Student: What surface does this minibinder cover on its target, a CYTH domain-containing protein from Eubacteriales?

The target sequence: MIEVEIKLPIFRRPPIEQGLRRLGFEPGNLIRESDTYFTSNFHDFMRNDEALRIRESENLSNTSAAAFLTYKGPKLDSVSSARKELETEVADGETCRNILLSLGYRELSPVRKLRQYYHRDDLTACVDQVEGLGSFLELEIIVENEAGRENALKKIETILHDLDCRMEDTTRYSYLYMLQKRQQ

The starting binder: SEEEKELARLQSDVAPLSTYASIIIAEHKKAKSNYENGKGPASDVEFWRINVMNALVMAEFALDMLDPENPDSKPAREYLKALIAELKSLL

Predicted starting complex, target first:
Amino acid sequence: MIEVEIKLPIFRRPPIEQGLRRLGFEPGNLIRESDTYFTSNFHDFMRNDEALRIRESENLSNTSAAAFLTYKGPKLDSVSSARKELETEVADGETCRNILLSLGYRELSPVRKLRQYYHRDDLTACVDQVEGLGSFLELEIIVENEAGRENALKKIETILHDLDCRMEDTTRYSYLYMLQKRQQ
Amino acid sequence: SEEEKELARLQSDVAPLSTYASIIIAEHKKAKSNYENGKGPASDVEFWRINVMNALVMAEFALDMLDPENPDSKPAREYLKALIAELKSLL
């Protein structure tokens, strides 16, 4: 299973969100996310273009919370942020964190965001306010394998064009990477 | 009619904004109370303050899209003006 995803900064949120609604996206949940990323001396995830994280999600739309352990593999192409993604829910994020620490991983400063989901068919859009970075739009489609990737990218490019956005304005950098660069 | 189109567009835009703003207002008040009582960090207050600002920009955008001379949009305009005033009071 492959996540085909793009991300771009947005500077005026209301036209983007109005545009998503006009394009048939329906508002979904509003989520507060705190992502703690991990690395180690024996596996440098960022250097390998990988990610290991614990995500703590608070669903503000229905007052529920969940925690997830996620692995993201290296990017699969030069245009999108498509990656292999393995994700599982964990009953207790703090215990999961302590397991990783006991195995010799170390944690990085968390990435915190407020994320508004939007859905249309197989498309997911997220409008994010990211602590320390500003606002972003993410578009994603999950496909079974590499054969579906090009069609997913074409769908995404069409949506971006209809929002008056451009593929060349997208970034392949993670929020974590962007935050680390700002601290240097 | 153009009035009917504007009202339908307004209803489509205002309901999600009302839901979003009410959540943001509640979370900001909770974060501020926690901070003032020694139960939460200042960074939580700032996190929500930025999102109050986003809600304010969205409410102002929605109000700007309404014809101030259209009497059918008056309830929505009054709601948005009150929301804008409340959001500003939190900043």

Tutor: Two binder helices lie across leucines and arginines on the target's strands and reach a neighbouring helix. Every structure and outcome here is predicted, with no measurements behind it. Each design is compared with the parent sequence, the best so far.

Student: Binder M58 grazes target P14 and E17, while A62, also in helix 2, has no steady contact. Do M58Y and A62L bring stronger binding?

Tutor: No, predicted binding weakens greatly, and no reliable pose emerges. Two enlarged side chains a turn apart may crowd each other.

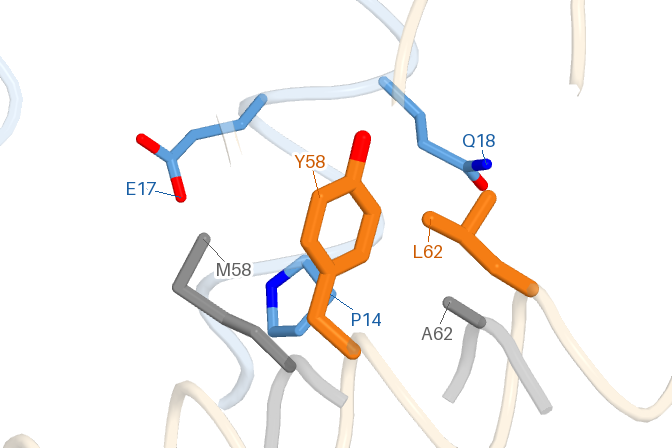
M58Y and A62L near target P14, E17 and Q18, with old side chains gray, new ones orange and target residues blue. These views use one predicted model apiece and draw its polar contacts as dashes; only those that persist from model to model count as bonds in the text.

Student: In helix 1, D13 brushes target Q18 and Y20 rests on target L30. Do D13E and Y20N improve binding?

Tutor: No, they are predicted to make it far worse, leaving the binder's placement uncertain. Losing the ring over target L30 is a plausible cause, though neither edit is isolated.

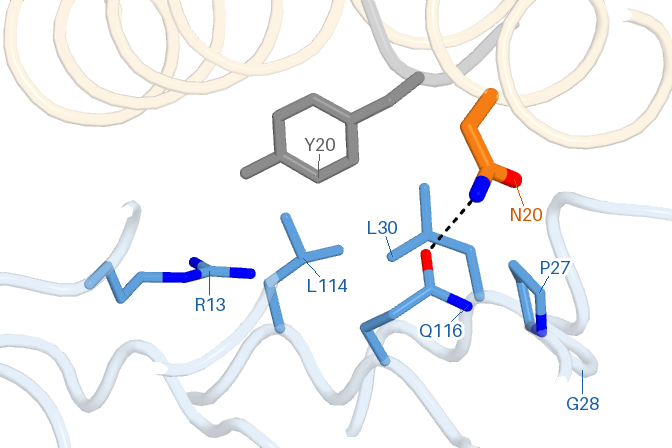
Y20N beside target L30, L114 and Q116.

Student: Binder S12 hydrogen-bonds to target R21, and I23 meets target L30 and L60. Would S12Q with I23V be a gain or a loss?

Tutor: A large predicted loss, without a dependable pose. Valine may be too short to span both leucines, or glutamine may fit poorly.

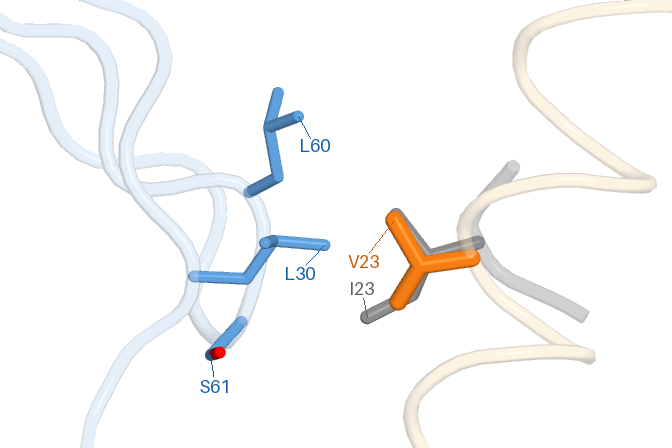
I23V near target L30, L60 and S61.

Student: In helix 2, N51 lies against target L114 and Q129, and N54 hydrogen-bonds to that glutamine. Gain, loss or no change from N51S and N54Y?

Tutor: A large computed loss. The new contacts are uncertain, but serine could leave a gap, and tyrosine could disrupt a compact polar pairing.

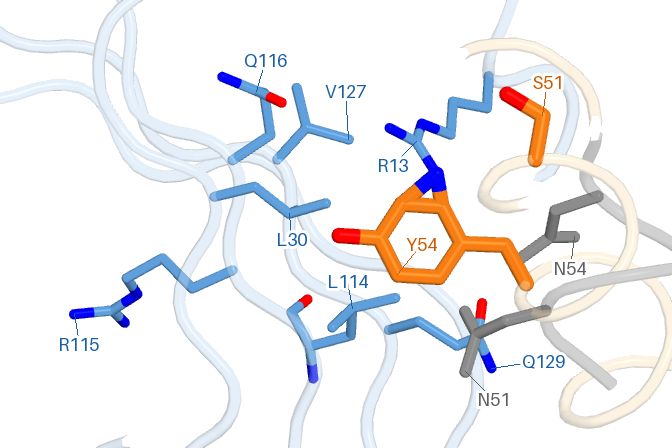
N51S and N54Y beside target L114, Q116 and Q129.

Student: Do S12P and M58F, replacing the serine at target R21 and the methionine near target P14, bind more strongly than the parent sequence?

Tutor: No, modelled binding is far weaker, with no settled placement. Proline lacks a backbone amide hydrogen and may distort helix 1, though phenylalanine could contribute.

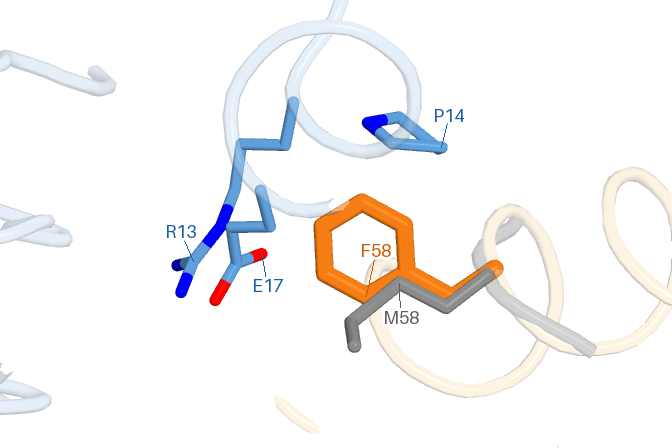
M58F, overlaid on the parent sequence's pose, near target R13, P14 and E17.

Student: Binder D44 forms salt bridges with target R32 and R112. Does D44E improve binding when paired with S12D, at the target R21 contact?

Tutor: No, the prediction is roughly neutral. Binder E44 keeps only the bridge to target R32, and D12 has no steady partner, so the lost contacts seem dispensable here.

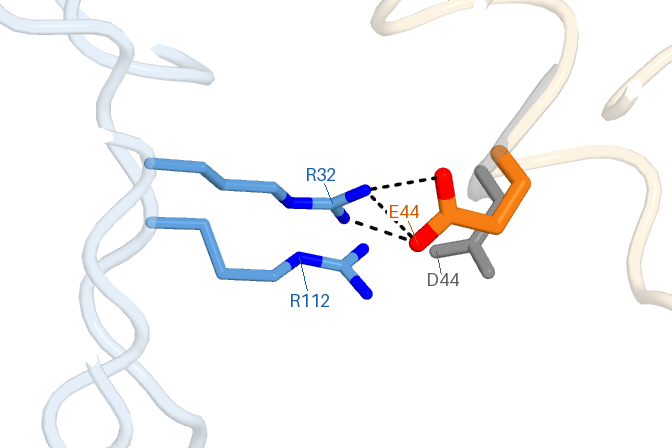
D44E with target R32 and R112.

Student: Would S12K and N51Q, where the parent sequence touches target R21, L114 and Q129, be a gain or a loss?

Tutor: A heavy predicted loss, with no trustworthy pose. The target's arginine might repel lysine, and glutamine might be too long for the asparagine's space.

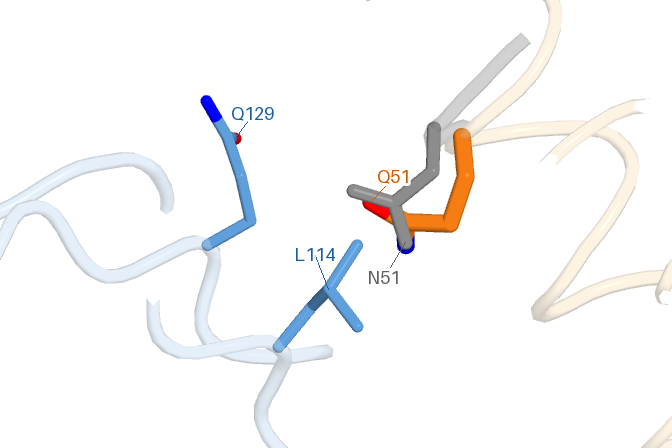
N51Q beside target L114 and Q129.

Student: Binder Y20 covers target L30, and F47 nestles among target R112, K113, L114 and E131. Gain, loss or no change from Y20I and F47L?

Tutor: A large modelled loss, and the binder cannot be placed reliably. Both replacements are hydrophobic, suggesting that ring size or shape matters at one position or both.

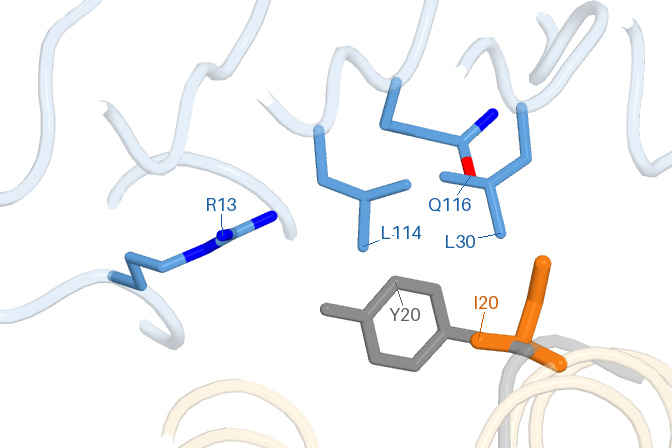
Y20I, overlaid on the parent sequence's pose, near target L30, L114 and Q116.

Student: Binder M58 skims target P14 and E17, as M65 does target Q18. Do M58Y and M65Q strengthen binding?

Tutor: Yes, stronger binding is predicted, and both edits enter the parent sequence. Binder Y58 presses on target P14, while Q65 still only grazes target Q18. Aromatic rings suit proline, and glutamine may suit an exposed edge; either could help.

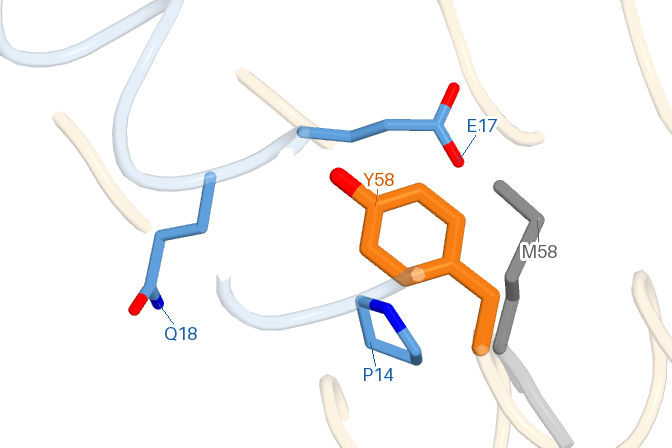
M58Y near target P14, E17 and Q18.

Student: Binder I23 touches target L30 and L60, and N51 touches target L114 and Q129. Do I23F and N51E improve binding?

Tutor: No, it is expected to be far worse, and the pose is unresolved. Phenylalanine may overfill its space, and burying a charge beside leucine is probably costly.

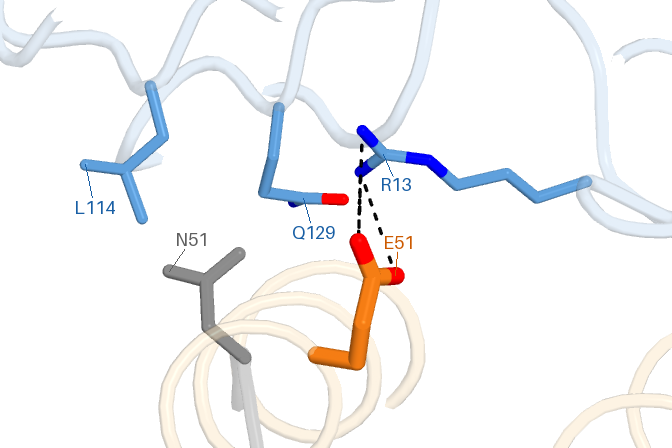
N51E near target R13, L114 and Q129.

Student: Binder S43 has a backbone hydrogen bond with target R112, and F61 covers target P14, P15 and Q18. Would S43N with F61T be a gain or a loss?

Tutor: A predicted loss. Binder N43 keeps that bond, but T61 reaches only target P14, so reduced coverage of the target helix is the likelier cause.

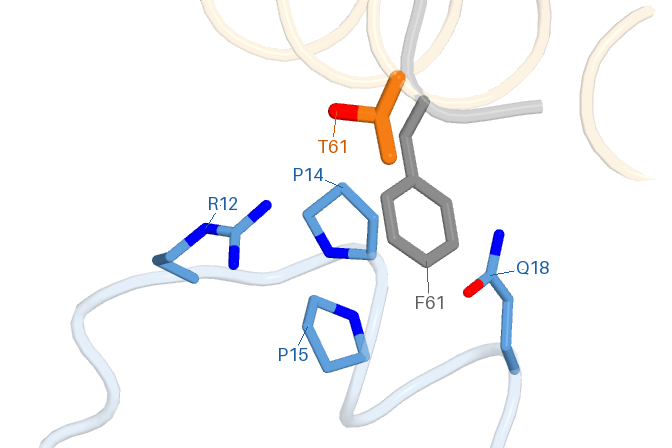
F61T beside target P14, P15 and Q18.

Student: Binder Y58 sits on target P14, and A62 lacks a steady partner. Gain, loss or no change from Y58S and A62L?

Tutor: A predicted gain, so both join Q65 in the parent sequence. Binder S58 still meets target P14, and L62 makes no lasting contact. Binder P16 leaves target P27, while R9 approaches the like-charged target R22. These contacts don't explain the gain. Leucine may fit better beside serine than beside tyrosine, although the earlier Y58 and L62 design also lacked Q65.

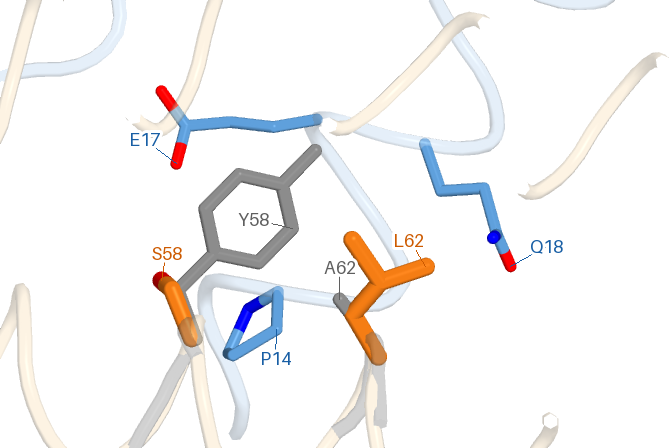
Y58S and A62L near target P14, E17 and Q18.

Student: Binder S58 and F61 share target P14, with the ring also reaching target P15 and Q18. Do S58V and F61I bring stronger binding?

Tutor: No, computed binding weakens sharply, with no convincing pose. Removing the ring may again hurt, and two beta-branched residues could destabilize helix 2.

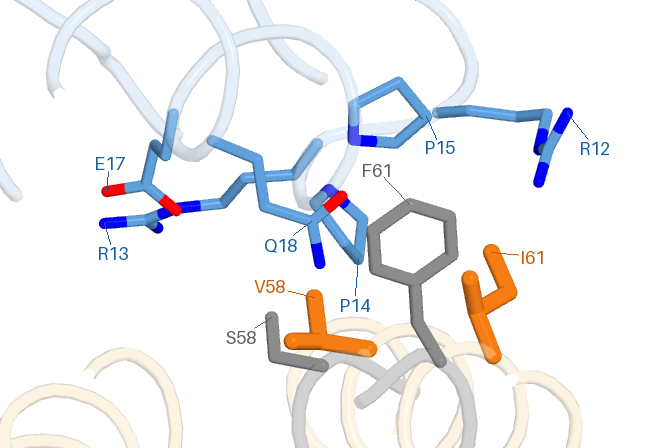
S58V and F61I near target P14, P15 and Q18.

Student: Binder R9 lies against target R22, and P16 against target R21. Do R9F and P16F improve binding?

Tutor: No, they are predicted to be about neutral. Binder F9 stays on target R22 without the repulsion, and F16 reaches target P27 and Q116. Why that brings no benefit is unclear.

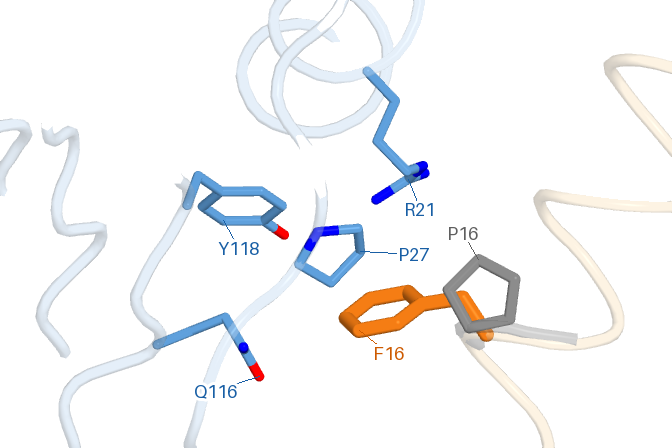
P16F among target R21, P27, Q116 and Y118.

Student: Binder S12 and P16 both contact target R21. Would S12D with P16F be a gain or a loss?

Tutor: Neither, by prediction. Binder F16 again meets target P27 and Q116, but D12 has no steady contact and F47 loses its packing against target R32. These changes may cancel.

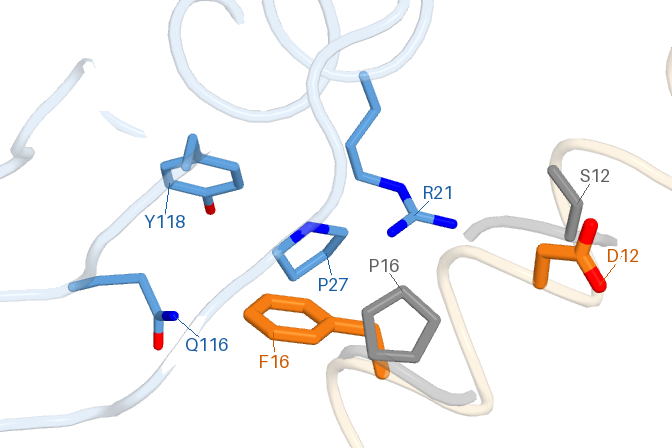
S12D and P16F near target R21, P27 and Q116.

Student: Binder R9 faces target R22, while K39, in a loop, has no regular target contact. Gain, loss or no change from R9E and K39E?

Tutor: Essentially no predicted change. Binder E9 forms a salt bridge and a backbone hydrogen bond with target R22, and E39 remains unengaged. Exposed charge pairs compete with water, which may limit their value.

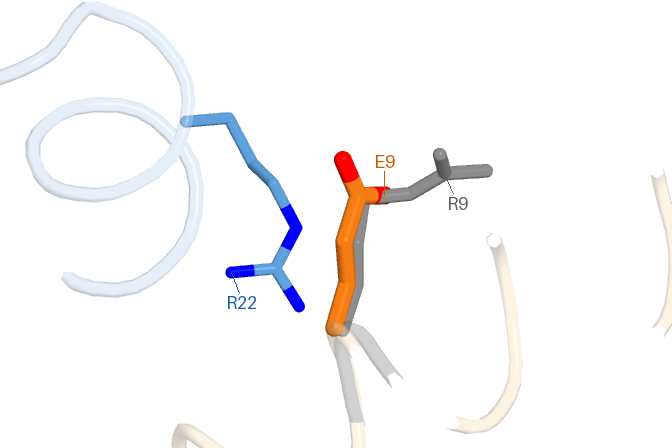
R9E beside target R22.

Student: Which design is best overall?

Tutor: The one carrying M58S, A62L and M65Q, predicted to bind far better than the start. In its confidently modelled interface, binder Q65 and D13 hydrogen-bond to target Q18, and D13 forms salt bridges with target R21 and R22.

Its sequence: SEEEKELARLQSDVAPLSTYASIIIAEHKKAKSNYENGKGPASDVEFWRINVMNALVSAEFLLDQLDPENPDSKPAREYLKALIAELKSLL

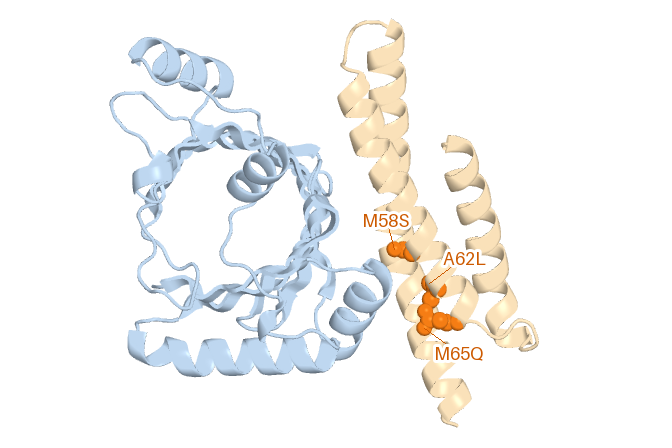
The whole final complex, target pale blue and binder pale orange, with side chains that differ from the start as orange spheres.

Student: So what does this target want from a binder?

Tutor: The predictions favor aromatic rings on its nonpolar patches: binder Y20 on target L30, F47 and W48 around target L114, and F61 over target P14 and P15. They also favor the medium-sized binder I23 against target L30 and L60, and the compact amides N51 and N54 at target Q129. Near the target helix, the preferred binder combination is small S58, hydrophobic L62 and polar Q65. Because edits come in pairs and W48 is never varied, individual roles remain inferences.

The predictions argue against removing those rings, resizing binder positions 23, 51 and 54, or combining Y58 with L62. Binder position 12 tolerates aspartate, whereas designs with proline, lysine or glutamine there fare badly. New contacts at binder positions 9 and 16 bring no clear predicted benefit.